# Side-chain replacements in an antibody Fv against FlbD

An arginine on a strand of the bacterial flagellar protein FlbD stood out at this site, with acidic and aromatic antibody side chains gathered around it. Every structure here was modelled, and each gain, loss or tie was a computational estimate rather than a measurement.

Target sequence: MIKVTDFSNNEKYLNPDLIEKMELIPDTLLTLTSGRNIIVREGPSVIIERIVDFRKKCNEKISNPLSIPVEKRQEKEIIEKQ

Starting Fv: VH: QVQLQQSGPELVKPGASVKISCKASGYSSLLYIINWVKQRPGQGLEWIGRIIMISGSTNYSEKFKGKATLTADKSSSTAYMHLSSLTSVDSAVYFCARRSLDDDSPNDNPYWGQGTSVTVSS VL: DILLTQSPAILSVSPGERVSLSCRASQSVSEALHWYQQRTNGSPRPLIKYADELESGIPSRFSGSGSGTDFTLNINSVESEDIADYFCQQKYGDLSTFGAGTKLELK

This is the structural model for those sequences.
């Protein structure tokens, strides 16, 4: 789930797999796979960044949790790989 | 009450053009779509196209590409449809209809204008 | 273009009958199927949005169902004021189309 902010400034959480396209007008119009449209305050680049961050977190949870202390020491190396 | 006001009836000759207006009265938001719909006497509804008011972005039915041009004046909250090269098959009532661009927006039922009659007579 | 086929073209009914009007899409439109009522010389009146969501102020005797390609508008007890033409519209993606309509008339 990714956080988005509607035009009334209410926070919502959206399944990014349901986003079919994004348009800038000048706020972001999300077209969902149901055919519904929603307007969000975040720009498309912010939405994309949140999707990327969500998927990175999913990959970290797949990795072996027993190596977690190493993650903090190697954070600089992980950033460079990305 | 009246939320979409369309321009009055048009009686024109073949080959002429016409520009129909659709003024949204009231509130400051431009976050809505204006759809344009054609209805010939005794017949069904035909979708012409739509315009997103805030951006001016348009989409058209293939049948009406080259026939209809949709524009918007954001300062007056008025949408326009220009119909070119009129012939008898263009004689119809033309509706504009407003729908919220945001489906999560509360309270906006779609609203339809009263219709504009265009008669092309030779 | 997505073709919408409405059936029947004309339906004759008596007050109090239950009726079902069909709208079939040539390809999936997901939930993006809407219903309108149009009385003689009137503007279309929105009835149902997104297949089954009743518009504000529409009597509860109206209901909608369906998804994908097959959609139904139901009137569970027809009243004389329900005599009108009924149209379906799809709004999937950037383009829209209407069905040809069903004329509901008194026997």
């Amino acid at each position: 789930m990714i956080k988005v902010t509607d035009f009334s400034n209410n926070e919502k959480y959206l399944n990014p797999d349901l986003i079919e396209k994004m348009e800038l007008i000048p706020d972001t119009l999300l077209t969902l796979t149901s055919g519904r449209n929603i307007i969000v305050r975040e720009g498309p680049s912010v939405i994309i960044e949140r999707i990327v961050d969500f998927r990175k977190k999913c990959n970290e949870k797949i990795s072996n949790p027993l190596s977690i202390p190493v993650e903090k020491r190697q954070e600089k190396e992980i950033i460079e790989k990305q | 009450q009246v939320q979409l006001q369309q321009s009055g009836p048009e009686l024109v000759k073949p080959g002429a053009s016409v520009k129909i207006s659709c003024k949204a009265s009231g509130y400051s938001s431009l976050l809505y779509i204006i759809n344009w719909v054609k209805q010939r006497p005794g017949q069904g509804l035909e979708w012409i196209g739509r315009i997103i008011m805030i951006s001016g972005s348009t989409n058209y039915s293939e049948k009406f590409k080259g026939k209809a041009t949709l524009t918007a004046d954001k300062s007056s909250s008025t949408a326009y449809m220009h119909l070119s090269s009129l012939t008898s098959v263009d004689s119809a009532v033309y509706f504009c209809a407003r729908r919220s661009l945001d489906d999560d927006s509360p309270n906006d039922n779609p609203y339809w204008g009263q219709g504009t009659s265009v008669t092309v007579s030779s | 273009d997505i073709l919408l086929t409405q059936s029947p073209a004309i339906l004759s009914v008596s007050p109090g009958e239950r009726v079902s009007l069909s709208c079939r899409a040539s390809q999936s439109v997901s939930e993006a199927l809407h219903w309108y009522q149009q009385r003689t010389n009137g503007s279309p009146r929105p009835l149902i949005k997104y297949a089954d969501e009743l518009e504000s102020g529409i009597p509860s005797r109206f209901s909608g169902s369906g998804s994908g390609t097959d959609f139904t508008l139901n009137i569970n007890s027809v009243e004389s004021e329900d005599i009108a033409d009924y149209f379906c519209q799809q709004k999937y993606g950037d383009l829209s189309t209407f069905g040809a309509g069903t004329k509901l008339e008194l026997k």

Numbering runs sequentially along each chain. Antibody residues carry VH or VL, and unprefixed residues belong to FlbD.

That arginine, R36, met VL E31, VL Y50, VL E53 and VH D103. CDR-H3 lay along the strand from N37 to I39, while CDR-H2 covered I25 and P26. Each variant was compared with the baseline, the best design up to that point.

## 1. VH D108S

VH D108, in CDR-H3, had no lasting contact with the target. The computed verdict on VH D108S: probably a neutral change. Serine made no lasting contact either, so this charge seemed to matter little. The baseline stayed.

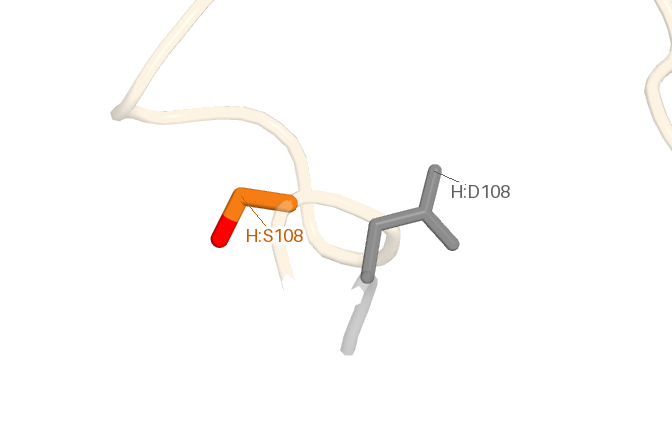
VH D108S, with the old side chain gray and the new one orange; target residues, blue in these close-ups, are too distant to appear. Throughout, dashed lines are the polar contacts of just the one model drawn; the text goes by what most predictions agree on, which may be fewer bonds.

## 2. VH S29N, S55N and D102M

VH S29 in CDR-H1 had no stable contact, VH S55 in CDR-H2 rested on I25, and VH D102 in CDR-H3 lay against I38 and I39. With all three replaced, binding rose, per the model, and this became the baseline.

VH M102 packed against F7 and I39, while VH N29 grazed F7 and VH N55 only brushed I25. VH D104 also ended up near the like-charged D6. Methionine plausibly suited the greasy patch better than a carboxylate, though the replacements were not separated.

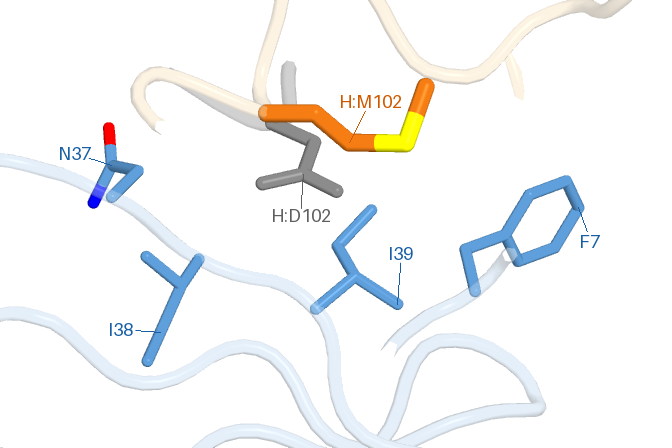
VH D102M with target F7, N37, I38 and I39.

## 3. VH I54R and R99K

VH I54 in CDR-H2 covered I25 and P26, and VH R99 in CDR-H3 just reached N37. The sequence containing VH I54R and R99K was predicted to bind much more tightly, and both were carried forward.

VH R54 kept the packing and added a salt bridge to D27, and VH K99 hydrogen-bonded to N37. VH L31 now met D27, and VH N55 settled onto I25. Arginine can lay its aliphatic stem on a nonpolar loop while its tip reaches an acid. That likely helped, but the gain belonged to the pair.

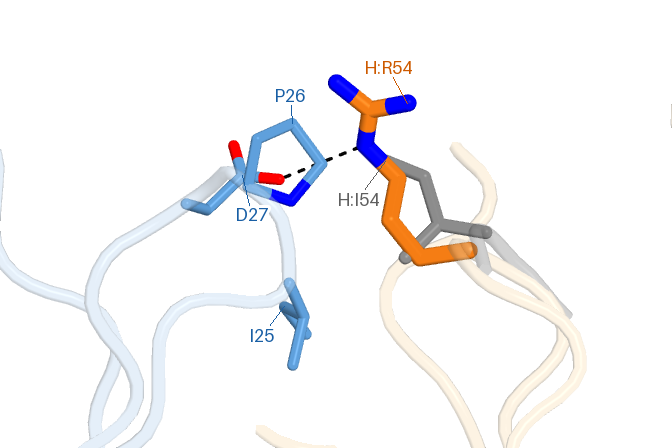
VH I54R with target I25, P26 and D27.

## 4. VL A32L

VL A32, in CDR-L1, lightly touched S34 and G35. The prediction for leucine here: probably a much worse binder. The complex could no longer be modelled with confidence, so no new contacts could be read. My guess is that the target backbone left too little room for a branched side chain. Alanine stayed.

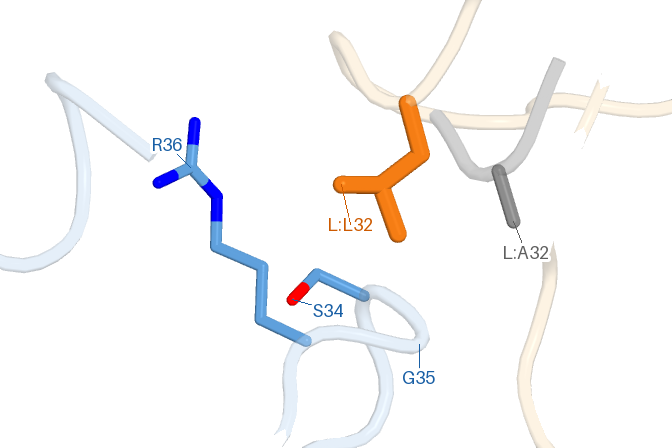
VL A32L with target S34, G35 and R36.

## 5. VH N55S and L101Y, with VL Y92K

VH N55 rested on I25, VH L101 in CDR-H3 sat against L29, N37 and I39, and VL Y92 in CDR-L3 skimmed E20 and T33. When these replacements were tried together, modelled binding dropped sharply, and the baseline was kept.

The pose shifted. VH Y101 met F7 and I39 and hydrogen-bonded to D27, VH S55 moved to P26, and VL K92 paired with E20 and touched T31. Meanwhile VH L31 lost D27 and I39, and VH R54 traded I25 for F7. The new polar contacts apparently did not repay the disturbed packing, though no single replacement could be blamed.

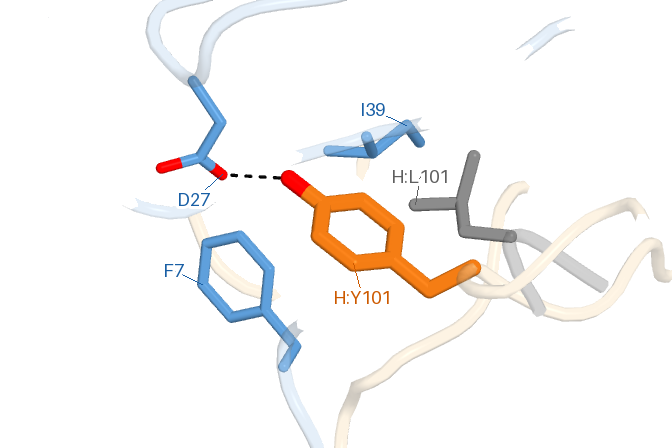
VH L101Y with target F7, D27 and I39, the old binder superposed on the new pose.

## 6. VH D108S on the updated baseline

VH D108 still had no persistent target contact. The sequence containing VH D108S was expected to bind with about the same tightness. Serine again found no partner, and VL S30 lost its packing on S34 at no evident cost. Aspartate was retained.

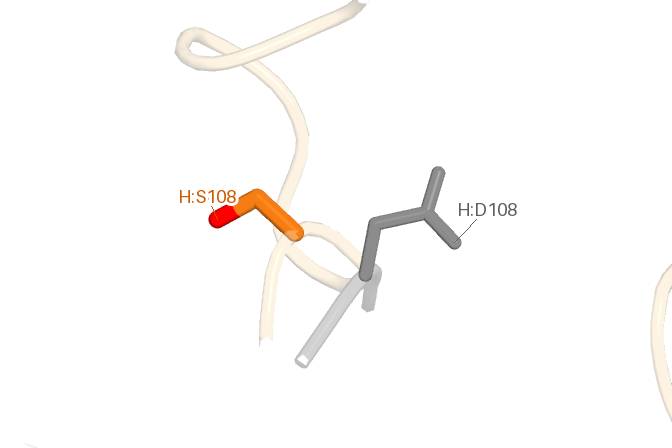
VH D108S, with no target residue near enough to draw.

## 7. VL K91D

VL K91, in CDR-L3, made no steady contact with FlbD. The model's call on this charge reversal: probably a better binder. It became the baseline.

VL D91 made no steady contact either, so direct contacts did not explain the gain. Elsewhere, backbone hydrogen bonds appeared between VH D104 and K12 and between VL E31 and S34, VL Y92 settled on G35, and VH K99 lost its bond to N37. The effect may have come through loop positioning or longer-range electrostatics.

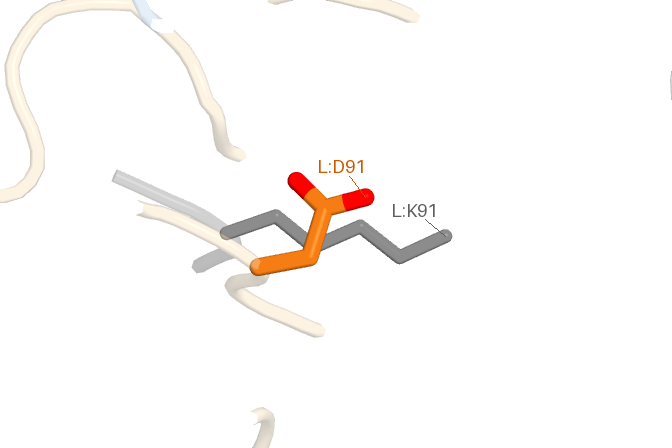
VL K91D, with no target residue close enough to show.

## 8. VH D103L

VH D103, in CDR-H3, packed against R36 and hydrogen-bonded to the N37 backbone, including a backbone-to-backbone bond. With leucine in its place, binding fell steeply, per the model, and the variant was dropped.

VH L103 lay against K12 and I38 instead, without the N37 bonds. VH L101 gained a backbone bond to I39, but VH N29 lost F7, VH L31 lost D27 and VH M102 lost I39. Aspartate probably held the loop in register with the strand, which a nonpolar side chain could not do.

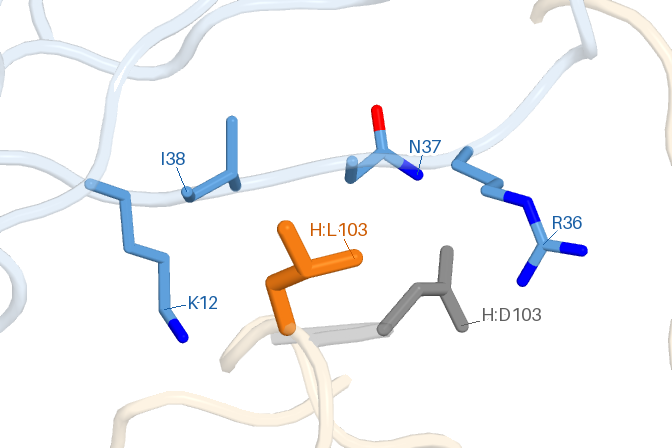
VH D103L with target K12, R36, N37 and I38.

## 9. VH L31M

VH L31, in CDR-H1, packed against F7, D27 and I39. The sequence containing VH L31M bound with essentially unchanged predicted tightness. Methionine reached the same residues, suggesting that either medium-sized hydrophobe could fill this spot. Leucine stayed in the baseline.

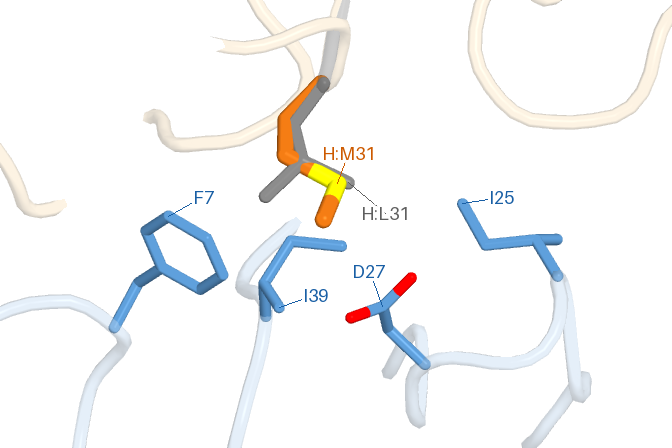
VH L31M with target F7, I25, D27 and I39.

## 10. VH D104S

VH D104, in CDR-H3, formed a salt bridge and a backbone hydrogen bond with K12 and packed on I38, while sitting near the acidic D6. The computed verdict on serine: probably a far worse binder, so it was not kept.

VH S104 had no lasting contact. VH N29 and VH M102 also lost F7, and VH L31 lost D27. Pairing with K12 seemed to be worth much more than any relief from repulsion by D6.

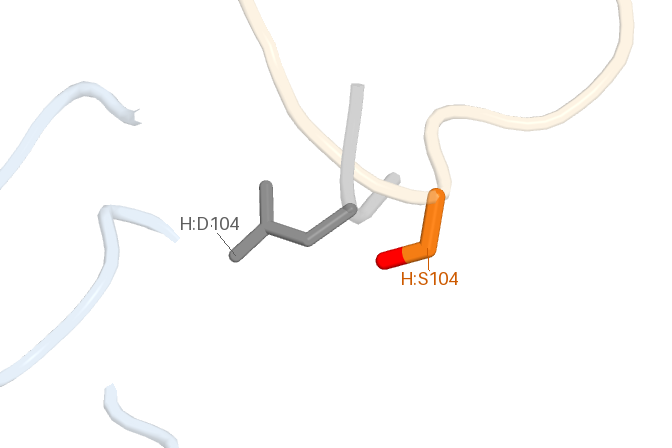
VH D104S, with the old binder superposed on the new pose and no target residue near enough to draw.

## 11. VH R54Y and M102D

VH R54 covered I25 and P26 and paired with D27, while VH M102 lay on F7 and I39. With both replaced, modelled binding dropped a long way, and the baseline stood.

VH Y54 kept the packing without the salt bridge. VH D102 touched I39 and hydrogen-bonded to its backbone, but no longer met F7. VH N29 lost F7 too, VH N55 lost I25, and VH L31 swapped D27 for I25. Losing the charge pair and the nonpolar cover could both have contributed.

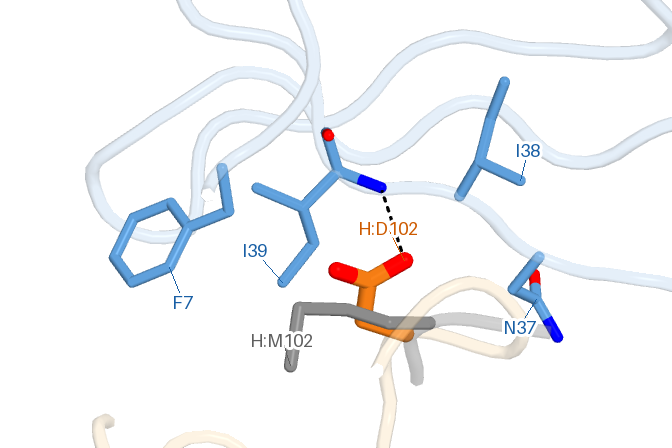
VH M102D with target F7, N37, I38 and I39.

## 12. VH L101I and D103E

VH L101 rested on L29 and N37, and VH D103 lay against R36 with its bonds to the N37 backbone. The sequence containing these two conservative replacements was predicted to bind far more loosely and was set aside.

VH I101 touched I39 instead, and VH E103 only brushed K12 and the stretch from R36 to I38. Contacts with F7 and D27 were lost as well. As with leucine at VH 103, the N37 bonds vanished, hinting that aspartate's length mattered and charge alone was not enough. Isoleucine may have shared the blame.

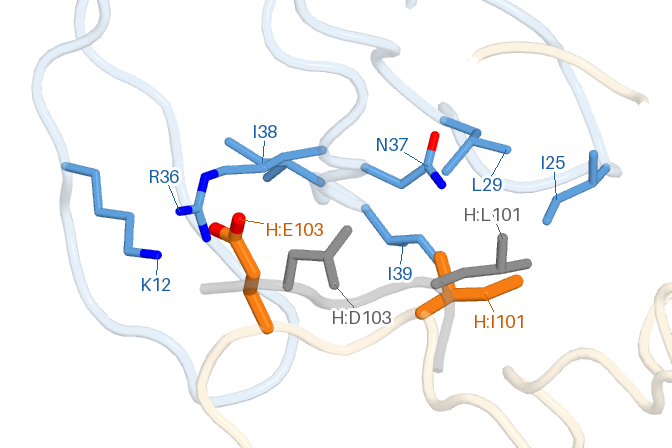
VH L101I and D103E with target K12, I25, L29, R36, N37, I38 and I39.

## 13. VH R54Y

Here only VH R54 was replaced, the residue that spanned I25 and P26 and paired with D27. The prediction: probably a worse binder, so arginine stayed.

Tyrosine preserved the packing but not the salt bridge. VH L31 also lost D27, and VH D104 its backbone bond to K12. This pointed to the value of a positive charge here. The drop was smaller than in variant 11, suggesting that VH M102D had carried its own cost.

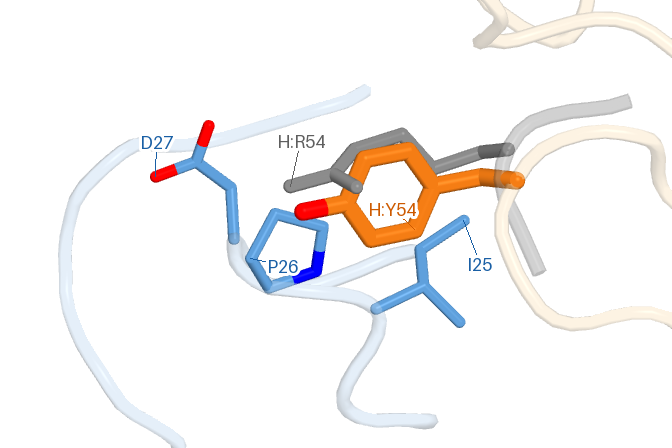
VH R54Y with target I25, P26 and D27.

## 14. VH L101R, with VL Y50N and Y92N

VH L101 packed on L29 and N37, VL Y50 in CDR-L2 lay against R36, and VL Y92 touched G35 and hydrogen-bonded to E20. With all three replaced, binding fell heavily, per the model, and the baseline was unchanged.

No reliable pose emerged. Putting a charge beside L29 and removing two aromatic rings were both plausible causes, but they could not be told apart.

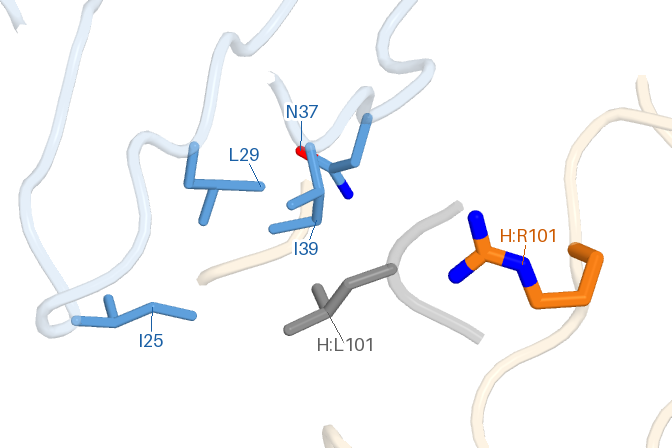
VH L101R with target I25, L29, N37 and I39, the variant superposed on the earlier design's pose.

## 15. VL Y50R

VL Y50 packed against R36. The sequence containing VL Y50R was expected to bind more loosely and was not adopted.

VL R50 still touched R36, but now set one positive charge beside another. VL E31 lost its backbone bond to S34, while VL Y92 gained a bond to the T33 backbone. A neutral aromatic ring was probably the better neighbour for the target's arginine.

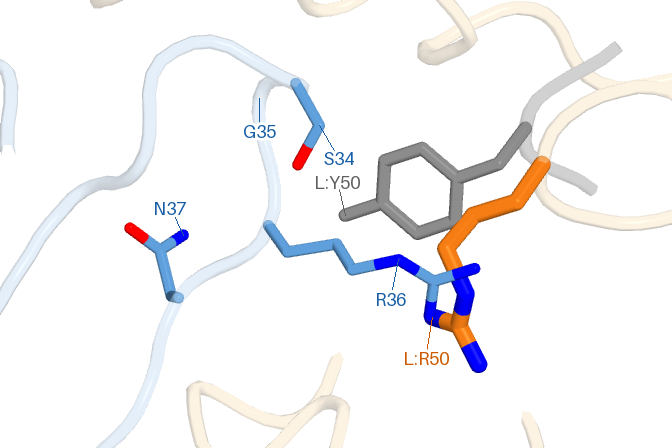
VL Y50R with target S34, G35, R36 and N37.

## What FlbD asked of a binder

The best design was variant 7, carrying VH S29N, I54R, S55N, R99K and D102M, plus VL K91D. Its interface was modelled confidently, and it was predicted to bind far better than the start.

Final Fv: VH: QVQLQQSGPELVKPGASVKISCKASGYSNLLYIINWVKQRPGQGLEWIGRIIMRNGSTNYSEKFKGKATLTADKSSSTAYMHLSSLTSVDSAVYFCARKSLMDDSPNDNPYWGQGTSVTVSS VL: DILLTQSPAILSVSPGERVSLSCRASQSVSEALHWYQQRTNGSPRPLIKYADELESGIPSRFSGSGSGTDFTLNINSVESEDIADYFCQQDYGDLSTFGAGTKLELK

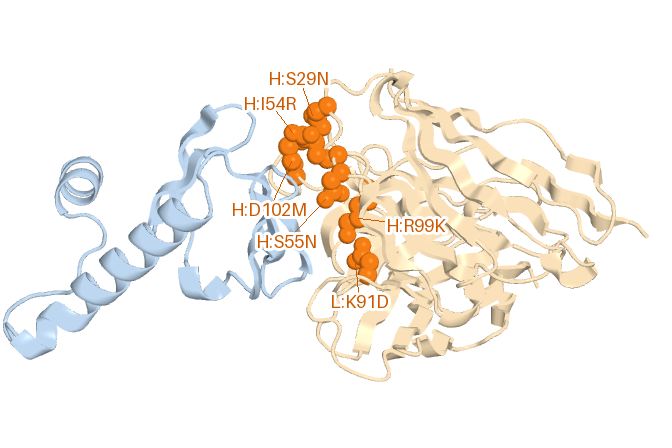
The final complex, with the target pale blue, the binder pale orange and side chains that differ from the start as orange spheres.

The predictions favored two aspartates in CDR-H3: VH D103 against the N37 backbone and VH D104 paired with K12. Beside them, the F7 and I39 patch suited nonpolar side chains, with leucine or methionine at VH 31 and probably methionine at VH 102. Leucine was the safest choice at VH 101, though its alternatives only came with other replacements. At VH 54, arginine both covered I25 and P26 and reached D27.

In VL, the predictions favored tyrosine at 50 beside R36, a small residue at 32, and aspartate over lysine at 91. The salt bridges from VL E31 and VL E53 to R36, and from VL D94 to K21, were present at both start and finish but went untested. The things to avoid were bulk near S34 and G35, a positive charge against R36, and giving up the aspartates at VH 103 and 104.